Antibody Fv design against fungal ribosomal protein eS25A

A glutamate near the end of a helix, held between an arginine and a lysine of the starting antibody, marked the binding site on eS25A, a protein of the small ribosomal subunit. All structures here were computed, and each reported effect rests on a prediction of the interface rather than a measurement.

Target: MAPKKKWSKGKVKDKAQHATVFDKSIIDRINKEVPAFKFISVSVLVDRMKINGSLARIAIRDLAERGVIQKVDQHSKQAIYTRVPAATA

Starting design: VH: EVQLVESGGGLVQPGGSLRLSCAASGFTTNYYNLHWVRQAPGKGLEWVASISSLFNAPSYADSVKGRFTISADTSKNTAYLQMNSLRAEDTAVYYCARRELDDDDDDGDKLNEYWGQGTLVTVSS VL: DIQMTQSPSSLSASVGDRVTITCRASQSILLSFAWYQQKPGSAPSLLIYSASTLYSGVPSRFSGSRSGTDFTLTISSLQPEDFATYYCQQKLPHNIWTFGQGTKVEIK

Computed backbone of the complex, before any changes:
Amino acid sequence: MAPKKKWSKGKVKDKAQHATVFDKSIIDRINKEVPAFKFISVSVLVDRMKINGSLARIAIRDLAERGVIQKVDQHSKQAIYTRVPAATA
Amino acid sequence: EVQLVESGGGLVQPGGSLRLSCAASGFTTNYYNLHWVRQAPGKGLEWVASISSLFNAPSYADSVKGRFTISADTSKNTAYLQMNSLRAEDTAVYYCARRELDDDDDDGDKLNEYWGQGTLVTVSS
Amino acid sequence: DIQMTQSPSSLSASVGDRVTITCRASQSILLSFAWYQQKPGSAPSLLIYSASTLYSGVPSRFSGSRSGTDFTLTISSLQPEDFATYYCQQKLPHNIWTFGQGTKVEIK
Repeated sequence: MAPKKKWSKGKVKDKAQHATVFDKSIIDRINKEVPAFKFISVSVLVDRMKINGSLARIAIRDLAERGVIQKVDQHSKQAIYTRVPAATA
Repeated sequence: EVQLVESGGGLVQPGGSLRLSCAASGFTTNYYNLHWVRQAPGKGLEWVASISSLFNAPSYADSVKGRFTISADTSKNTAYLQMNSLRAEDTAVYYCARRELDDDDDDGDKLNEYWGQGTLVTVSS
Repeated sequence: DIQMTQSPSSLSASVGDRVTITCRASQSILLSFAWYQQKPGSAPSLLIYSASTLYSGVPSRFSGSRSGTDFTLTISSLQPEDFATYYCQQKLPHNIWTFGQGTKVEIK
């Protein structure tokens, strides 16, 4: 395995490769993976999807608008989202 | 300024087809969600279909699945609702609504939603 | 599917009255909930989103609250321009919008 991804802490160069524009690969990965996250925020998407903050905000709004993720009550101004549980069959 | 204009409504016989357009002007980005919502005369609001411009992800109400197709043409700033196999119960004013995703406000929660004026579709024998 | 039960279906009130409209979701939808106003001959307009957040330009006499699956729209002091029909709306699961049946508010 290429284990750089598994011990992913400290000074890895992956941070320098955050995307600044959407492409099909990034769009597909967001649509597939993010709906299952328990905690969703701009910083989570930046770190896990390797996209910049602007793209992360757009993606979160789209997913929330489409009802794929949902906003959680919070005490601060920070917006936190969570997955929408799959419809119970 | 910012404007949405629906067109393409009219009188059509059952089984017929119409194509509705939702023309947008004054918008500065191509990241949005677009929705069609209809209202039968004297009745409430009923959601019909939605599309994400970013994910190209359409969705449909059960009542229209297989008959209606939503699409967006970003080069023309226009979304469409192709309505086939029309029925009397599809008679309604059809509105388009657009929610912007590329918010220039760092506060994070500002929502920008726009509605057109509606276009009437009448399906009768 | 999630059902939205809105009540009352209509009401009459005087200018200055406190008006309350309720909507109940058949399942938990957290904050995926909005209130709309529609005046005769016009498109709907958003009043409140995320259960309690006022849309830009909406007067502060409008407020929304949530208790579990029960959602409430309150107009603290009814004004003549508030004659309209009000709809609740949810958007779960996955891109399915559901509107309540509406509440017509008539000004005496």

Numbering is sequential along each chain. Antibody residues carry VH or VL, and unlabelled residues belong to the target. The glutamate, Glu65, shared its helix with Arg61, Asp62 and Arg66, with Phe22 and Ile27 nearby and a loop following at Gly67. Each round was compared with the working design, the best so far.

Round 1 put valine in place of VH Leu54 (CDR-H2), which rested on Phe22 and Ile27, and glycine in place of VL Leu30 (CDR-L1), which touched Gln70. Predicted binding was essentially unchanged, and neither change was kept. Valine retained both partners, glycine had none, and the pose shifted. Neither leucine appeared essential.

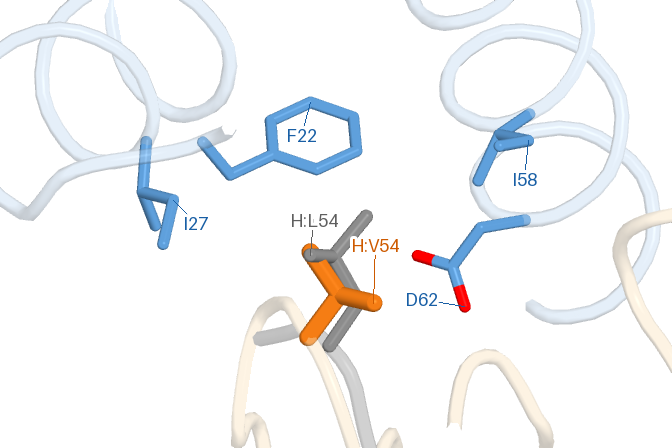
Valine in place of VH Leu54 near Phe22 and Ile27, with the old side chain gray, the new one orange and target residues blue. Dashes in these pictures mark polar contacts in a single prediction; the text goes by what most predictions agree on, which may be fewer bonds.

Round 2 introduced aspartate in place of VL His94 and glycine in place of VL Asn95, CDR-L3 residues whose backbones hydrogen-bonded to Gly67 and Arg66, respectively. Predicted binding was stronger, and this became the working design. Aspartate only grazed the target, while glycine kept the Arg66 bond. In a shifted pose, VL Lys91 gained a hydrogen bond to the Glu65 backbone. Glycine's flexibility may have helped the loop settle, though neither change was tested alone.

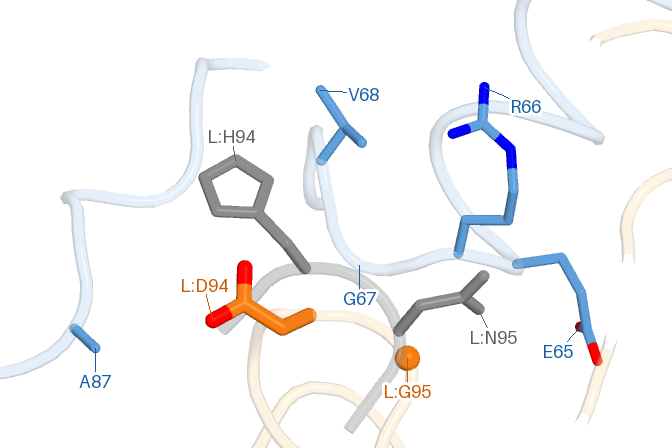
Aspartate in place of VL His94 and glycine in place of VL Asn95, beside Arg66 and Gly67.

In round 3, asparagine stood in place of VH Ser52, which hydrogen-bonded to Asp62 and touched Arg66, and valine in place of VL Leu31, which lay against Gly67, Gln70 and Val84. A large predicted loss followed. Asparagine kept only the Asp62 bond, and valine reached only Gly67. Reduced packing at either position could have been responsible.

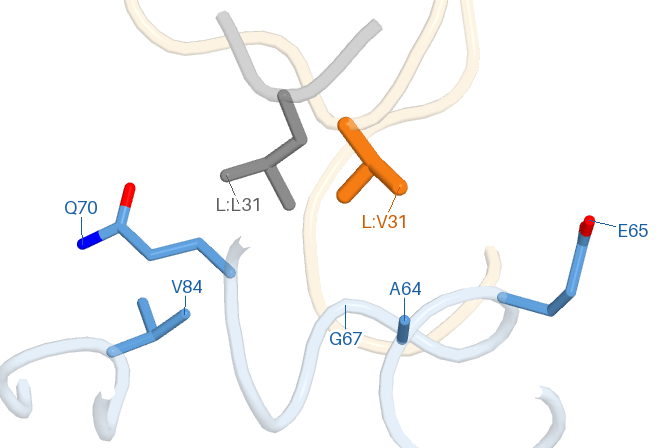
Valine in place of VL Leu31, with Gly67, Gln70 and Val84.

Round 4 placed proline in place of VH Asp105 and glutamate in place of VH Asp107, CDR-H3 positions without stable contacts, and arginine in place of VL Pro93, which touched Val84. Predicted affinity held level, and the changes were set aside. Arginine reached Ala87, while the other two remained unengaged. VH Asp102 gained a backbone hydrogen bond to Arg61 as VH Asp103 lost its salt bridge there, possibly an even trade.

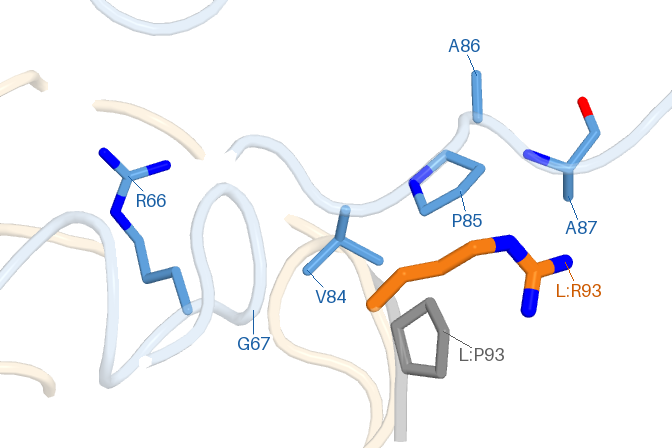
Arginine in place of VL Pro93, beside the loop from Val84 to Ala87.

Round 5 tried leucine in place of VH Phe55, which covered Ile27, Ile30, Asn31, Asp62 and Arg66, and leucine in place of VH Asp109, the salt-bridge partner of Lys71. The pair was predicted to destabilize the complex greatly. VH Leu55 lost Ile27 and Arg66 but reached Leu63, and VH Leu109 found no partner. Poorer hydrophobic coverage and the missing charge pair were both plausible causes.

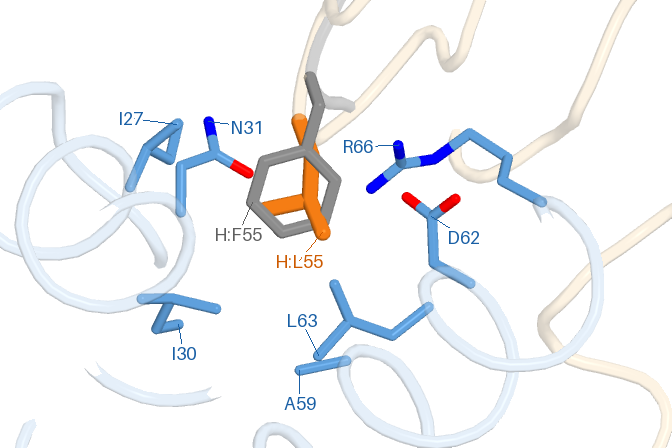
Leucine in place of VH Phe55, among Ile27, Ile30, Asn31, Leu63 and Arg66.

Round 6 combined histidine in place of VH Tyr31, aspartate in place of VH Ser52 and arginine in place of VH Leu101. The tyrosine had touched Phe22 and Ile58, the serine Asp62 and Arg66, and the leucine Arg61 and Asp62. Predicted binding was far weaker. No reliable pose emerged, so new contacts could not be read. Repulsion was conceivable, with aspartate placed near Asp62 and arginine near Arg61.

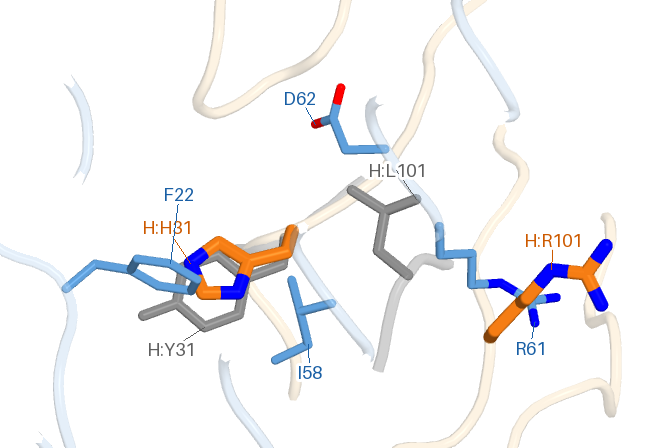
Arginine in place of VH Leu101 and histidine in place of VH Tyr31, laid onto the earlier pose near Phe22, Ile58, Arg61 and Asp62.

Round 7 set phenylalanine in place of VH Tyr31, against Phe22 and Ile58; aspartate in place of VH Gly108, whose backbone bonded to Arg61; and lysine in place of VH Asn112, which had no steady partner. Predicted affinity fell. Phenylalanine preserved the packing, but aspartate only brushed the target and lysine stayed unengaged. The pose moved and VL Lys91 lost its bond to the Glu65 backbone, which may have contributed.

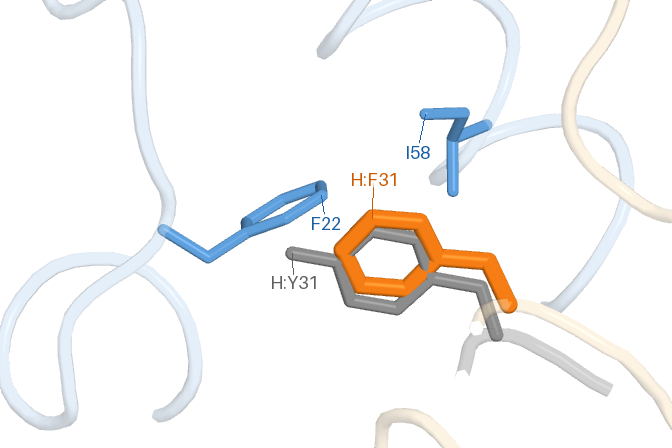
Phenylalanine in place of VH Tyr31, facing Phe22 and Ile58.

Round 8 introduced serine in place of VH Asp104 and proline in place of VH Asp105, both without stable contacts, plus arginine in place of VL Pro93, next to Val84. The result was a predicted gain, and all three were carried forward. Serine made a backbone hydrogen bond with Arg61, proline grazed Arg57, and arginine lay along Val84 and Ala86. Round 4 had shared the proline and arginine, so the difference lay in adding serine or retaining VH Asp107. Less crowded negative charge may have helped CDR-H3 settle around Arg61.

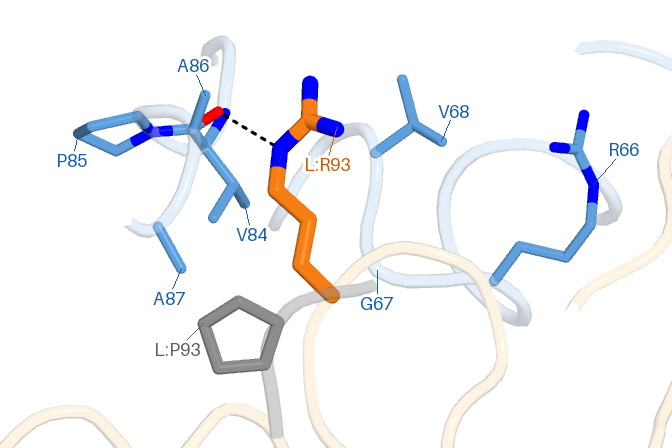
Arginine in place of VL Pro93, with Val84, Pro85, Ala86 and Ala87.

Round 9 used glutamate in place of VH Asn33, which bonded to Asp62 and touched Glu65 and Arg66; tyrosine in place of VH Asp102, which held Arg61 by a salt bridge and backbone bond; and aspartate in place of VL Leu92, which skimmed Arg66 and Gly67. Predicted affinity fell steeply. Glutamate sat close to the like charges of Asp62 and Glu65, tyrosine scarcely met Arg61, and aspartate had no partner. VH Arg99 also lost its salt bridge to Glu65, suggesting disrupted charge pairing along the helix.

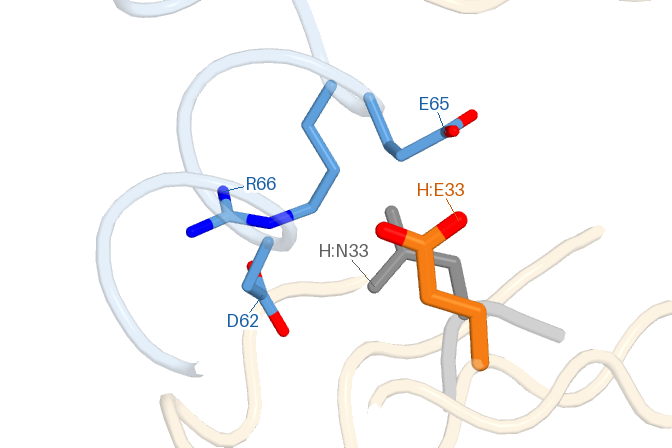
Glutamate in place of VH Asn33, near Asp62, Glu65 and Arg66.

Round 10 put valine in place of both VH Asp109, paired with Lys71, and VL Arg93, lying on Val84 and Ala86. Predicted binding was weaker. VH Val109 touched Arg61 instead, and VL Val93 lost steady contact. As in round 5, the Lys71 salt bridge was gone, though valine's shorter reach in CDR-L3 could also have mattered.

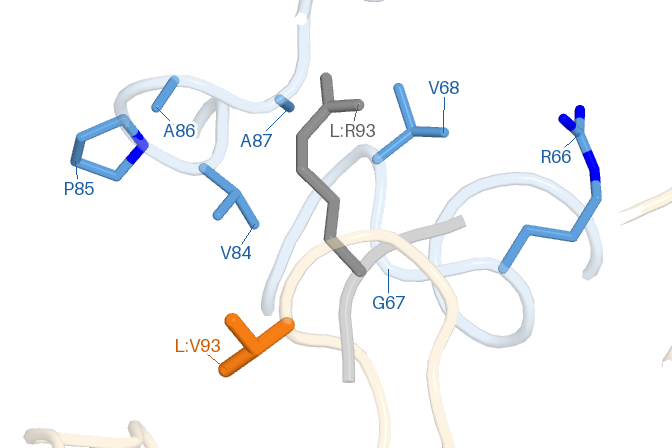
Valine in place of VL Arg93, beside Val84 and Ala86.

Round 11 brought proline in place of VH Ala57, which grazed Arg66; glutamine in place of VH Leu101, on Arg61 and Asp62; and tyrosine in place of VH Asp102, paired with Arg61. The predicted loss was large. Proline made no steady contact, glutamine kept leucine's partners, and tyrosine merely brushed Ile58 and Arg61. The missing salt bridge, shared with round 9, was a likely contributor.

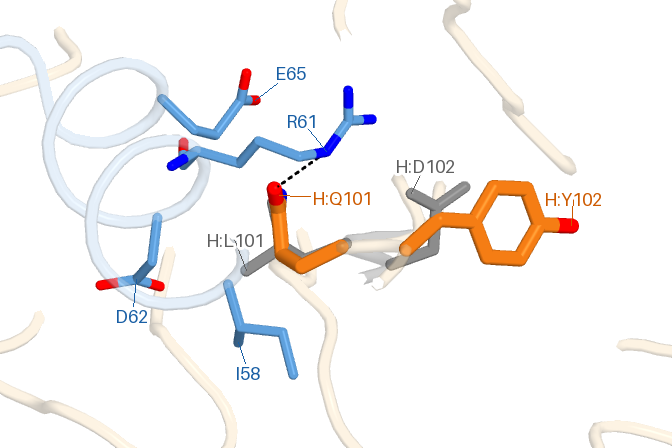
Glutamine in place of VH Leu101 and tyrosine in place of VH Asp102, near Ile58, Arg61 and Asp62.

Round 12 tested arginine in place of VH Tyr32, which scarcely touched Asp62, and in place of VL Lys91, which salt-bridged Glu65 and bonded to the Ala64 and Glu65 backbones. These changes were predicted to destabilize the complex severely. VH Arg32 found no partner, VL Arg91 made only glancing contacts, and the pose shifted. Despite its matching charge, arginine's broad tip probably fitted poorly where lysine's compact amine had sat.

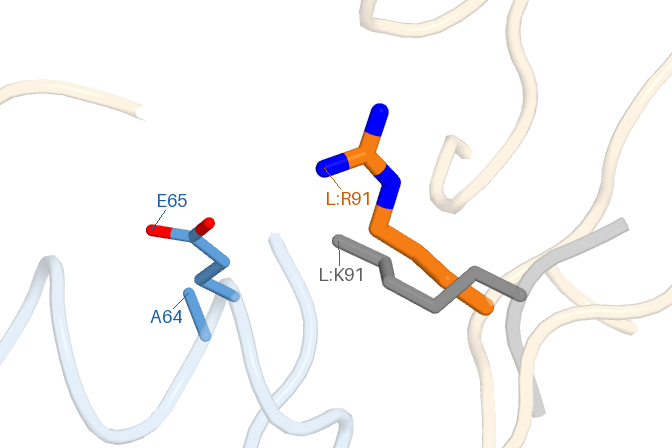
Arginine in place of VL Lys91, next to Ala64 and Glu65.

Round 13 paired lysine in place of VH Leu101, on Arg61 and Asp62, with tryptophan in place of VH Ser104, which had a backbone bond to Arg61. Predicted binding was much weaker. Lysine touched only Arg61, and tryptophan lay against Arg57 and Arg61. The salt bridges from VH Arg99 to Glu65 and VH Asp102 to Arg61 disappeared, suggesting that the added charge or bulk disturbed CDR-H3.

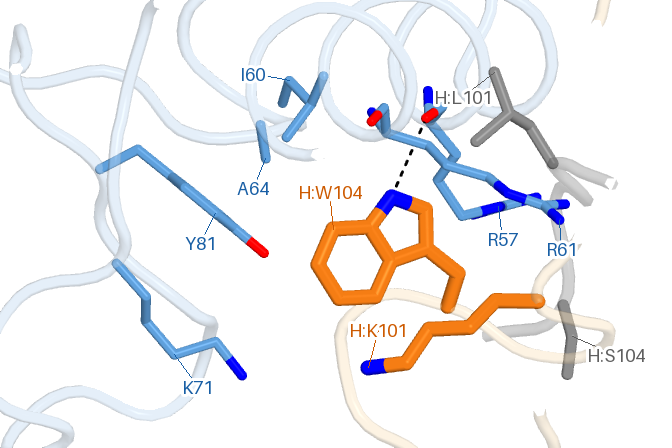
Tryptophan in place of VH Ser104 and lysine in place of VH Leu101, with the old binder laid onto the new pose near Arg57 and Arg61.

Round 14 introduced isoleucine in place of VH Phe55, which covered Ile27, Ile30, Asn31, Asp62 and Leu63; leucine in place of VH Gly108, which grazed Arg61; and phenylalanine in place of VL Gly95, backbone-bonded to Arg66. Predicted affinity stayed about the same, and the working design stood. Isoleucine touched Ile27, Asn31 and Arg66, leucine reached Arg57, Ile60, Arg61 and Tyr81, and phenylalanine kept the Arg66 bond. The new packing may have offset contacts lost by VH Asn33.

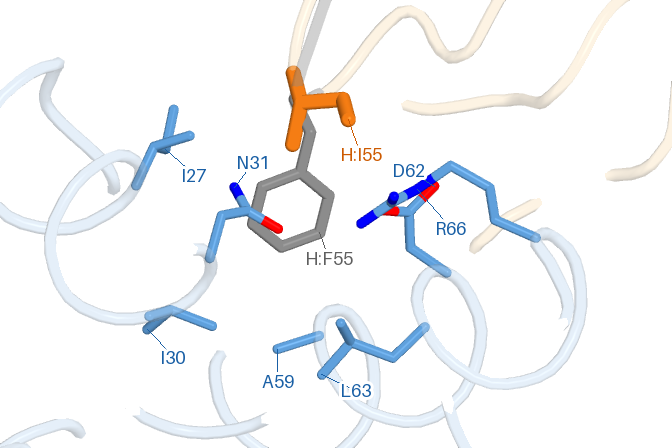
Isoleucine in place of VH Phe55, among Ile27, Ile30, Asn31 and Arg66.

Round 15 put aspartate in place of VH Pro105, which grazed Arg57; aspartate in place of VL Leu92, which skimmed Arg66 and Gly67; and proline in place of VL Arg93, on Val84 and Ala86. A predicted loss resulted. Neither aspartate engaged the target, and proline only brushed Gly67. VL Asp94 and VL Gly95 lost their backbone bonds to Arg66, so a less well seated CDR-L3 was a likely cause.

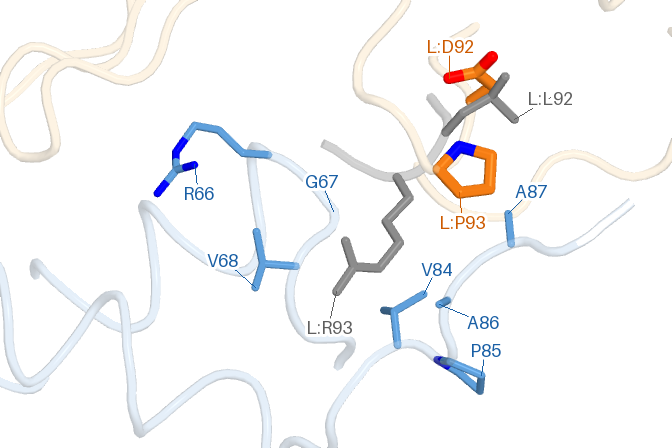
Proline in place of VL Arg93 and aspartate in place of VL Leu92, near Arg66, Gly67, Val84 and Ala86.

The round 8 design was the best overall, with a confidently modelled interface and far stronger predicted binding than the start. It carried VH Ser104, VH Pro105, VL Arg93, VL Asp94 and VL Gly95.

Final design: VH: EVQLVESGGGLVQPGGSLRLSCAASGFTTNYYNLHWVRQAPGKGLEWVASISSLFNAPSYADSVKGRFTISADTSKNTAYLQMNSLRAEDTAVYYCARRELDDSPDDGDKLNEYWGQGTLVTVSS VL: DIQMTQSPSSLSASVGDRVTITCRASQSILLSFAWYQQKPGSAPSLLIYSASTLYSGVPSRFSGSRSGTDFTLTISSLQPEDFATYYCQQKLRDGIWTFGQGTKVEIK

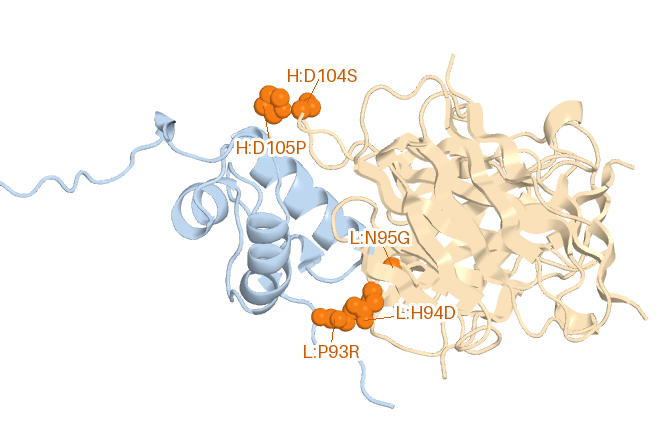
The final complex, with the target pale blue, the binder pale orange and side chains that differ from the start as orange spheres.

Because changes always came in groups, preferences at single positions remained inferences. The predictions favored matched charges: VH Arg99 and VL Lys91 on Glu65, VH Asp102 on Arg61, and VH Asp109 on Lys71. They also favored small neutral hydrogen-bonding residues at VH 33 and 52 facing Asp62, and backbone bonds from CDR-H3 to Arg61 and CDR-L3 to Arg66.

Around this polar core, the favored design placed an aromatic ring at VH 31, hydrophobic side chains at VH 54 and 55 over Phe22 and Ile27, leucine at VH 101, and long side chains at VL 31 and 93 reaching Val84. The predictions argued against acids facing Asp62 and Glu65, polar or basic residues at VH 101, aspartate at VL 92, arginine at VL 91, and removing the aspartates paired with Arg61 and Lys71.